# A minibinder on the surface of a YkuD domain

The target is a YkuD domain-containing protein from Candidatus Contendobacter odensis, possibly a single domain of a longer chain.

Target sequence: MVACGYRYPGIAAPVNPSASGKALSRTLPAGQFLWEPQKAPQGPVSILVSGPDCRMYVYRNGVLIGEAEVQISDPRRPLGAGVFVVLDGVTHESSPLAPDRPKRRWMAVGLPSHNGQLPARHEIGERIHPPAQFSRLVYELLQPGATLMITDRPALPETRTQPGFRIMADS

Its binding site consists mostly of β-strands, rich in aliphatic and aromatic side chains and bordered by loops that carry charged residues. The binder has 66 residues and meets this surface with two helices and the short strands between them.

Starting binder: MKKKEKELLLFILELLQEFRKRIREKGAKVYTADGEEVEYSPEEVDKIFKRTLKRQEEAYLKKYDK

In silico complex, binder last:
């Protein structure tokens, strides 16, 4: 099974932790997610997608209120890194998170590489697929100032201990 | 579980600080989802991003510091 086949060029193929007694944080069943908005009913929203983790993490007011495994299309090609901030207003396009709702306006901040290559604007919505119910819940959290961060770095401690991964962010 | 949540939030804060550093050093580049539409000045972009970062840092310190 490859619910996520994401490969980062500088990382070896993931090793299945066969003896792990704490699989709760990495073993969400396919199509399932954690959603606990009552843990922080208000506050600033930050969303992180880690390609190597194949997961989306939703924070509100500094508290993890949501977590889902995501499917990443074309997983051998890195997502890159970037940050996106929700702006006021909507477009007349449909949202990839909630197809019956209008797409919010976003700005992209920062560049993923020195050679000036950026993710195509459609790749983010077309490549990252949370469970449909989760994506609708996330859409309803979005207000101006909410952030979405995408990284090719693993965020979970288990993933970060994998052999062959290096933290060589700048050169 | 709380260790995982703390570590992920620290990672998020680290990423936000890195992006803010890039914005301050190289200026802001603003793209819409369609690629070329820019309605906000770089100063407005920095203000939005800085406010978000500050709120997340405050939430972290309040919940996990000391």
């Amino acid at each position: 099974m490859v619910a996520c086949g994401y490969r980062y060029p500088g990382i070896a193929a993931p090793v299945n932790p066969s003896a792990s007694g704490k699989a709760l944080s990495r073993t969400l069943p396919a199509g399932q997610f954690l959603w606990e908005p009552q843990k922080a009913p208000q506050g600033p929203v930050s969303i992180l997608v880690s390609g190597p983790d194949c997961r989306m993490y939703v924070y509100r007011n500094g508290v993890l209120i949501g977590e889902a495994e995501v499917q990443i299309s074309d997983p051998r090609r890195p997502l890159g890194a970037g940050v996106f901030v929700v702006l006021d207003g909507v477009t007349h396009e449909s949202s990839p998170l909630a197809p019956d709702r209008p797409k919010r306006r976003w700005m992209a901040v920062g560049l993923p590489s020195h050679n000036g290559q950026l993710p195509a604007r459609h790749e983010i919505g077309e490549r990252i697929h949370p469970p449909a119910q989760f994506s609708r819940l996330v859409y309803e959290l979005l207000q101006p100032g909410a952030t979405l961060m995408i990284t090719d770095r693993p965020a979970l401690p288990e993933t970060r201990t994998q052999p062959g991964f290096r933290i060589m962010a700048d050169s | 579980m709380k260790k995982k949540e703390k570590e992920l939030l620290l990672f998020i804060l680290e990423l936000l600080q890195e992006f803010r550093k890039r914005i301050r050093e190289k200026g802001a580049k603003v793209y819409t989802a369609d690629g070329e539409e820019v309605e906000y000045s770089p100063e407005e972009v920095d203000k939005i991003f800085k406010r978000t970062l500050k709120r997340q840092e405050e939430a972290y310190l309040k919940k996990y510091d000391k």

The structures are computed rather than measured, as is each judgment of whether a change strengthens, weakens or preserves binding. Every trial mutates the reference, meaning the best design so far, and its mutations are carried forward only if the variant becomes the new reference.

## The faces of the helices

Trial 1 makes E57K in helix 2, and the variant's predicted affinity stays level with the reference. Neither glutamate nor lysine keeps a steady contact with the target here, which probably explains why the charge can be reversed at no cost.

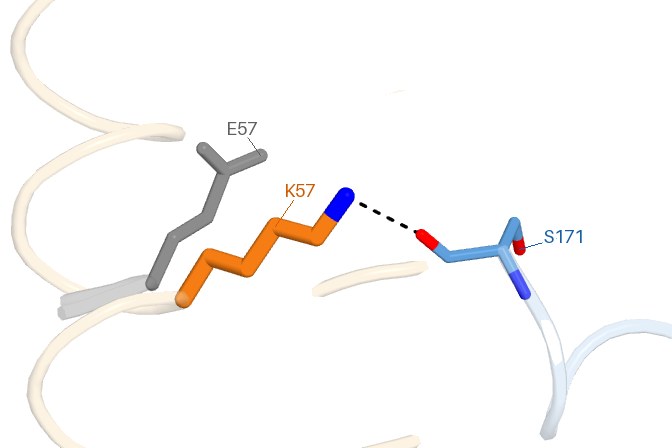
Binder mutation E57K near target S171, with the old side chain in gray, the new one in orange and target residues in blue, as in every close-up. The close-ups each come from a single predicted structure, whose polar contacts are dashed; the text follows the consensus of the predictions, so the two can differ.

Trial 2 pairs L16Y with Y40I. Put simply, the binder is expected to hold the target just as before. In helix 1, Y16 retains the leucine's packing against target M149 and adds hydrogen bonds to target S46 and T147. In strand 2, I40 gives up the tyrosine's contact with target L87. The gain and loss may cancel, or both may be minor.

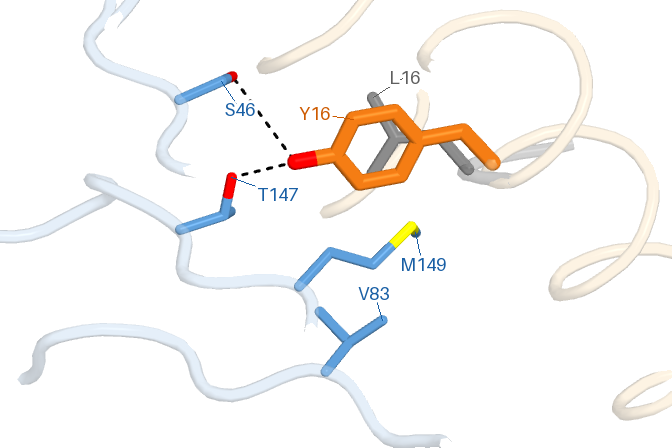
L16Y with target S46, V83, T147 and M149.

Trial 3 combines F11Y, L15H and E18D, all in helix 1. In silico, affinity declines relative to the reference. Binder F11 normally lies against target L48, T151, R153 and A155, and binder L15 against target T151, while binder E18 has no stable partner. The variant cannot be placed reliably, so its new contacts are unknown. Adding polar groups to a hydrophobic face is a plausible cause, but no single mutation can be blamed.

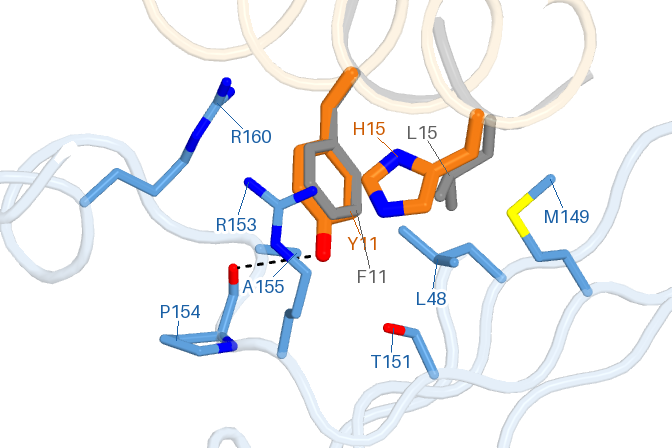
F11Y and L15H with target L48, M149, T151, R153 and A155 among the surrounding residues.

Trial 4 introduces L15M and L16M, which together produce predicted binding equivalent to the reference. Binder M15 keeps target T151 and also reaches M149, while binder M16 keeps target M149 and extends to T147. Methionine is flexible and largely nonpolar, so it seems to do the leucines' job without doing it better.

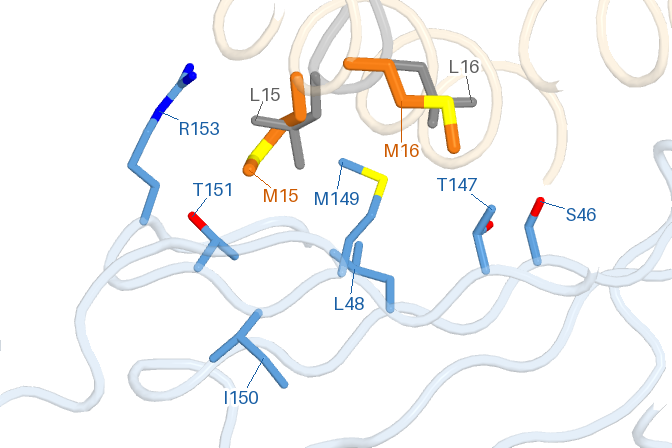
L15M and L16M beside target T147, M149, T151 and their neighbors.

## The strands and their connecting loop

Trial 5 makes Y31L in strand 1, and the variant is predicted to be no different from the reference in binding. Binder Y31 hydrogen-bonds backbone to backbone with target A108 and rests on target L118. The pose shifts with leucine, which leans on target R121 instead, but the backbone bond survives. The aromatic ring therefore appears dispensable.

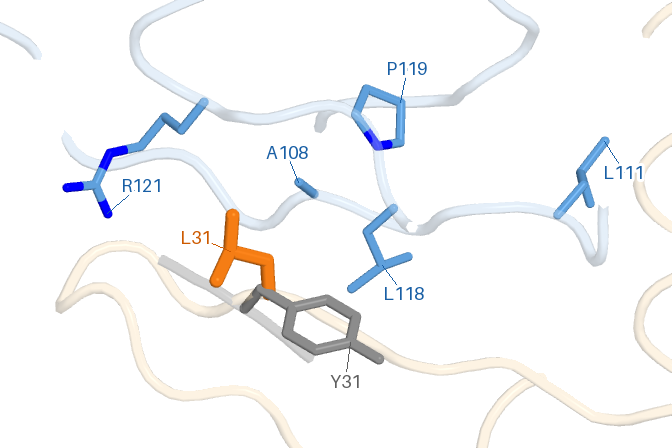
Y31L with target A108, L111, L118, P119 and R121.

Trial 6 places D34Y in the loop between the strands, and the variant shows unchanged binding in the model. Binder D34 sits near target E93, an apparently unfavorable meeting of negative charges. Tyrosine removes that pairing but only grazes target T91, E93 and H122. Any repulsion at this spot is presumably weak.

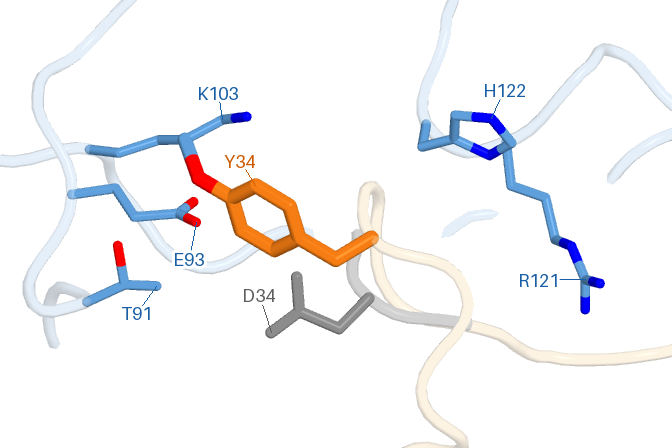
D34Y with target T91, E93, K103, R121 and H122.

Trial 7 makes Y40G in strand 2, and computed affinity remains level with the reference. Glycine has no side chain to replace the tyrosine's packing on target L87, although binder F49 picks up contacts with target V85 and M107. Together with trial 2, this suggests that the interface does not depend on binder Y40.

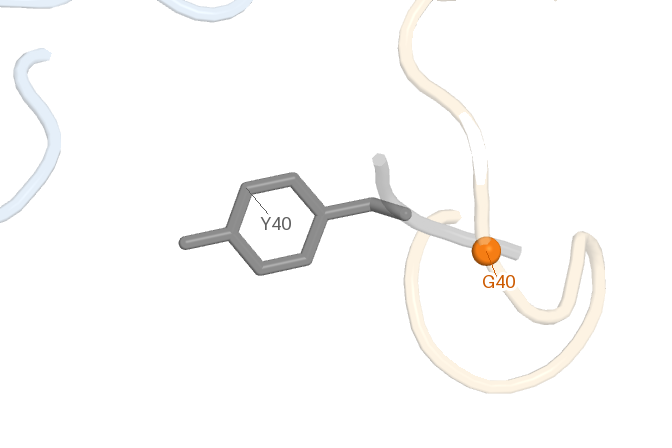
Y40G, with the old binder laid onto the new pose and no target residue near enough to draw.

Trial 8 makes Y31F, and the binder is expected to stick to the target as tightly as before. Without the hydroxyl, the ring lies against target A108 rather than L118, and the backbone bond to A108 persists. Tyrosine, leucine and phenylalanine seem interchangeable here, perhaps because the main chain supplies the interaction they share.

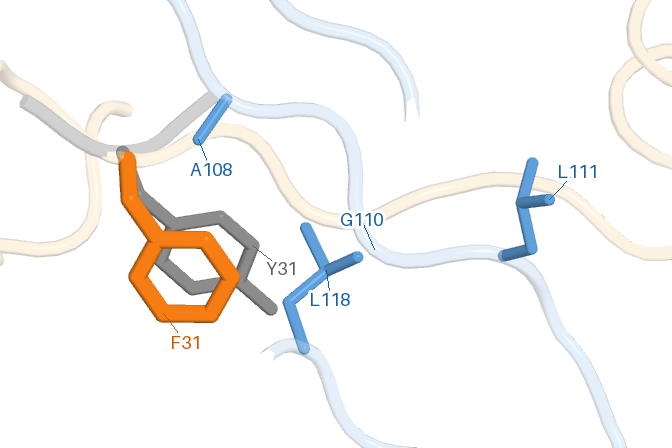
Y31F with target A108, G110, L111 and L118.

## Along helix 1 and into strand 2

Trial 9 makes L15I, and in silico its affinity is on par with the reference. The branched side chain trades the leucine's contact with target T151 for one with M149, while nearby binder F19 gains target V109 and G110. Position 15 apparently accepts nonpolar side chains of similar size but different shape.

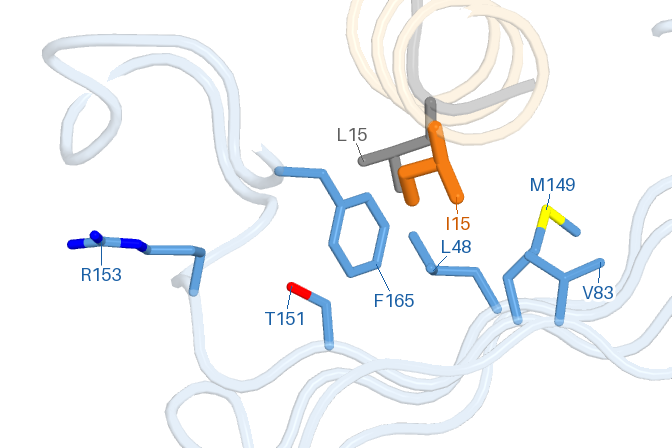
L15I with target L48, V83, M149, T151, R153 and F165.

Trial 10 introduces E5L near the start of helix 1, which produces looser predicted binding than the reference. Binder E5 forms a salt bridge with target K39, lies against target L64 and hydrogen-bonds through its backbone to target Y59. The leucine variant has no dependable pose to inspect. Since leucine can neither pair with a charge nor accept a side-chain hydrogen bond, the likely lesson is that this position needs a polar group.

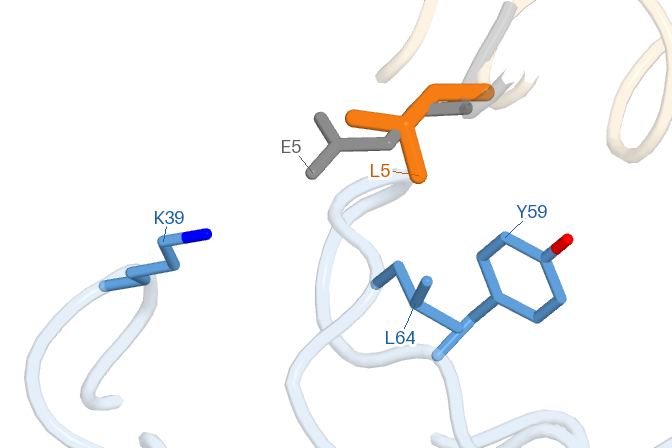
E5L with target K39, Y59 and L64.

Trial 11 combines L9Q and F11E, and the variant is predicted to be a weaker binder than the reference. Binder L9 ordinarily covers target Y59 and G62, and binder F11 covers the patch around target L48 and A155. Again the modelled placement is too uncertain to give new contacts. Burying an amide and a carboxylate in these places would mean stripping away their water, a probable cost that cannot be divided between the two mutations.

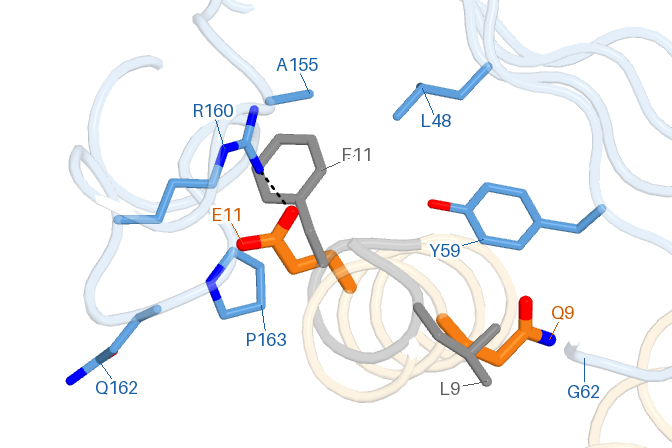
F11E and L9Q with target L48, Y59, G62, A155 and nearby residues.

Trial 12 makes G35S in strand 2, and the variant shows no change in computed binding. Glycine only brushes target R121, whereas serine hydrogen-bonds to it through the binder backbone. Such a bond may do little more than replace one to water.

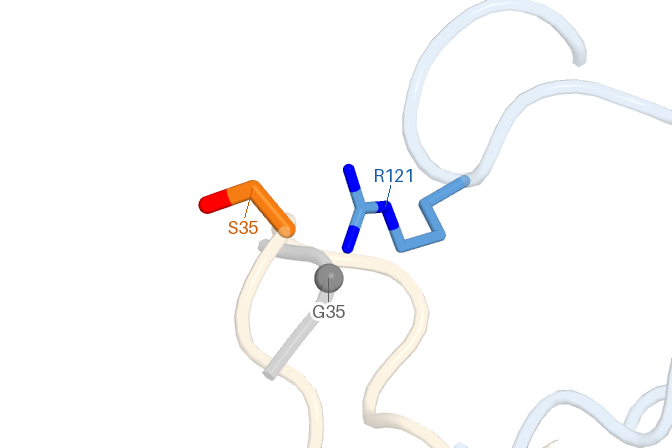
G35S beside target R121.

## The surface around target Y59 and L48

Trial 13 makes Y60F in helix 2, and the variant's predicted affinity rises above the reference. Tyrosine has no lasting contact with the target, but phenylalanine settles against target S46, Y59 and G62. Losing the hydroxyl probably lets the ring sit there without burying an unpaired polar group. Elsewhere, binder F19 gains target M149 and binder F49 gains target V85 and M107, while binder E5 and L9 lose their backbone bonds to target Y59. This variant becomes the reference.

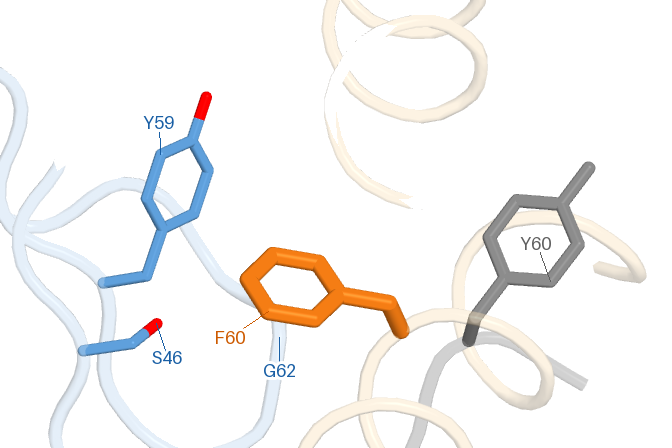
Y60F with target S46, Y59 and G62.

Trial 14 brings together M1S, L9Y and K29I, and the binder is expected to stick to the target more tightly. In the Y60F reference, binder L9 only skims target Y59 and G62. The larger Y9 packs against both, and binder E5 recovers its backbone bond to target Y59. Position 1 stays free of steady contacts, and binder I29 in strand 1 touches the target only lightly, as the lysine does. The contacts point toward L9Y, but no variant tests it alone. All three mutations enter the reference.

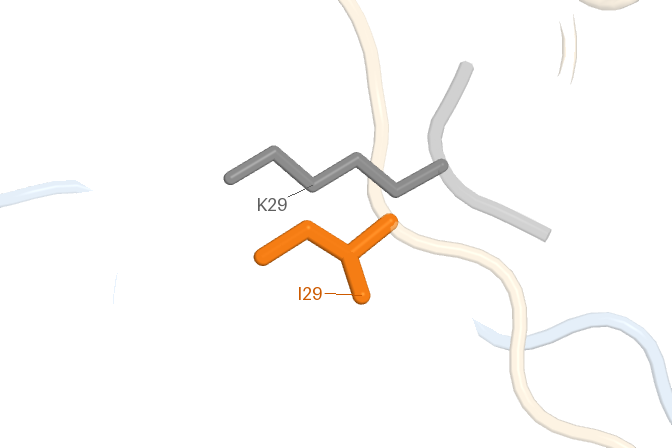
K29I, with no target residue close enough to be drawn.

Trial 15 combines F11L, E14Q and A59S, and in silico affinity falls relative to the reference. Binder L11 keeps target A155 but loses the ring's contacts with target L48 and R153. Binder Q14 just reaches target R153, where the glutamate has no steady contact in this reference. In helix 2, binder S59 keeps the alanine's packing on target N61 and adds a hydrogen bond to it. The smaller side chain at position 11 is the most likely culprit, although it is not isolated.

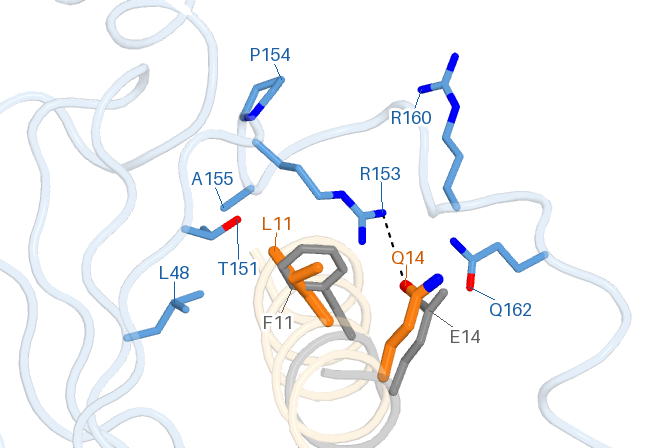
F11L and E14Q with target L48, R153, A155 and their neighbors.

Trial 16 pairs L8I with R55E, producing predicted binding equivalent to the reference. Binder I8 lies on target Y57, Y59 and A155, just as the leucine does. In helix 2, binder E55 rests on target P44 as the arginine does, presumably through its aliphatic stem, so the sign of the charge seems to matter little.

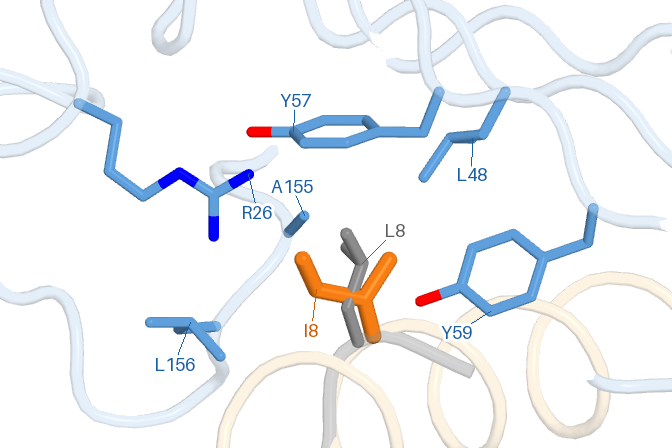
L8I with target R26, L48, Y57, Y59, A155 and L156.

## Strand 1 and the first half of helix 1

Trial 17 combines E7K and Y31E, and the variant is predicted to be a far stronger binder than the reference. Binder E7 makes only glancing contact with target P157 and R160, and K7 has no steady partner. The change at position 31 is much more extensive. Tyrosine rests on target A108 and L118, but the pose shifts and glutamate forms salt bridges with target K103 and R121. It also packs on target T91 and W106, hydrogen-bonds to W106, including backbone to backbone, and bonds through its own backbone to target R105.

Binder I29 now pairs with the backbone of target A108, and the backbone of binder G35 bonds to target R121. The basic target residues seem to outweigh the like charge of nearby target E93, rewarding an acid in a way unavailable to the hydrophobic replacements. Y31E is thus the probable driver, though E7K accompanies it. Both are carried into the new reference.

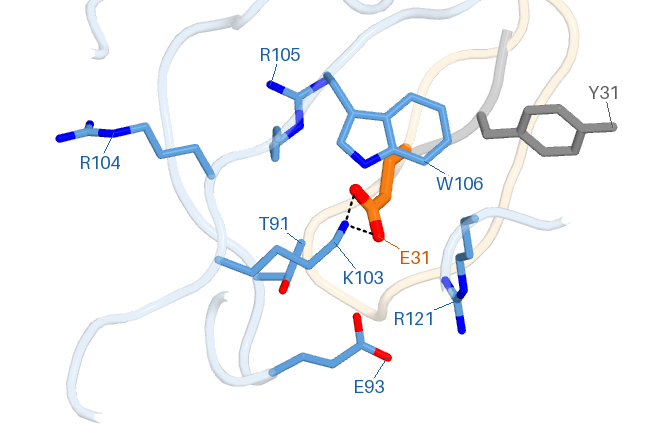
Y31E with target T91, E93, K103, R104, R105, W106 and R121.

Trial 18 makes E5D, and the variant shows unchanged binding in the model. The shorter aspartate keeps the backbone bond to target Y59 and the packing on target L64. It gives up the glutamate's packing on Y59 and hydrogen bond to the L64 backbone, but forms a salt bridge with target R26. Set beside E5L, this suggests that a carboxylate matters more than its reach or its exact partner.

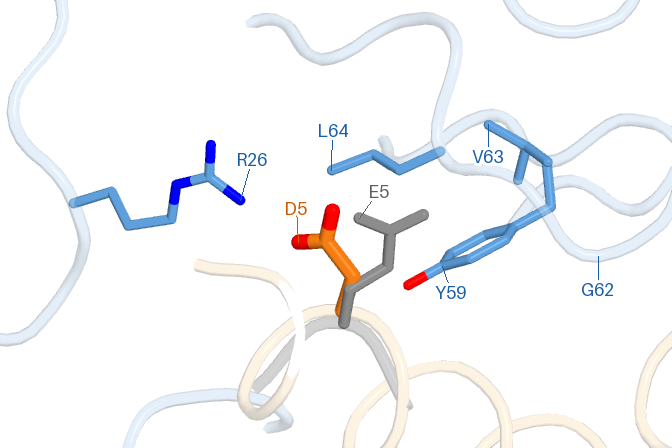
E5D with target R26, Y59, G62, V63 and L64.

Trial 19 combines L13I and E31Y, and predicted affinity sinks below the reference. Neither leucine nor isoleucine at binder position 13 holds a contact with the target. With tyrosine restored, the pose shifts again: position 31 returns to target A108 and L118, the salt bridges vanish, and binder I29 loses its backbone pairing. Because binder K7 is still present, the result supports E31 as the main source of the gain in trial 17, although an effect of L13I cannot be excluded.

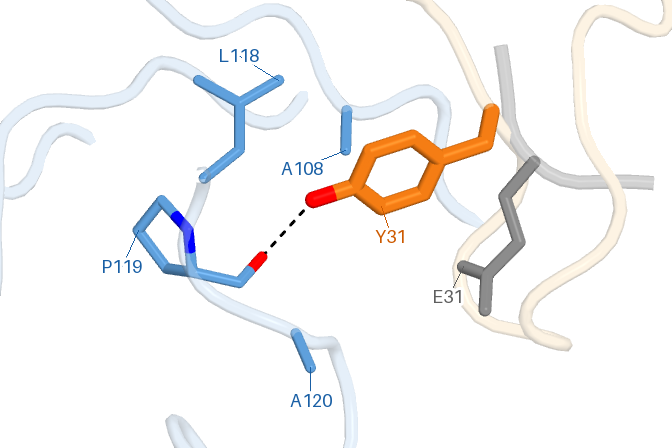
E31Y, with the old binder laid onto the new pose, beside target A108, L118, P119 and A120.

## What the target asks of a binder

The best design is the variant from trial 17, carrying M1S, E7K, L9Y, K29I, Y31E and Y60F. It is predicted to bind far better than the starting design, and its interface is modelled with confidence.

Final binder: SKKKEKKLYLFILELLQEFRKRIREKGAIVETADGEEVEYSPEEVDKIFKRTLKRQEEAFLKKYDK

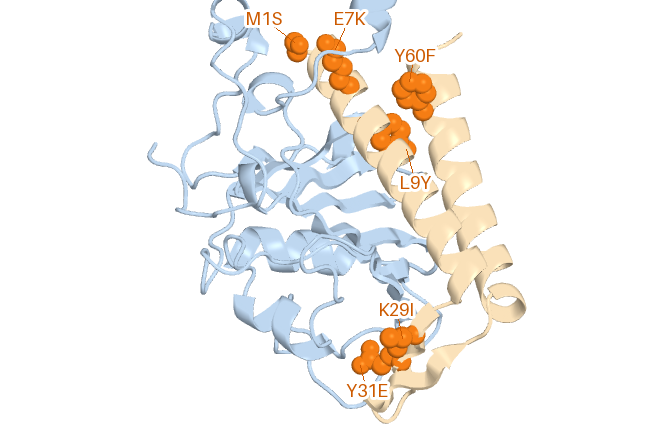
The whole final complex, with the target in pale blue, the binder in pale orange and side chains that differ from the start as orange spheres.

The predictions favor a hydrophobic face on helix 1, where binder L8, Y9, F11, I12, L15 and L16 cover target L48, Y57, Y59, M149, T151 and A155. Positions 8, 15 and 16 tolerate similar nonpolar side chains, whereas every variant that replaces F11 fares worse, albeit always with other mutations present. In helix 2, position 60 prefers phenylalanine to tyrosine. Binder F19, I48 and F49 extend the packing across target V83 and M107, though they are never mutated.

At the borders of this surface, the predictions favor acids: glutamate at binder position 31, between target K103 and R121 with its strand paired to the target backbone, and glutamate or aspartate at position 5. They argue against making either position hydrophobic and, less directly, against shrinking F11 or putting strongly polar groups into the hydrophobic face. The changes tried at binder positions 34, 35, 40, 55 and 57 make little predicted difference, even when they add a hydrogen bond or remove a like-charge pairing.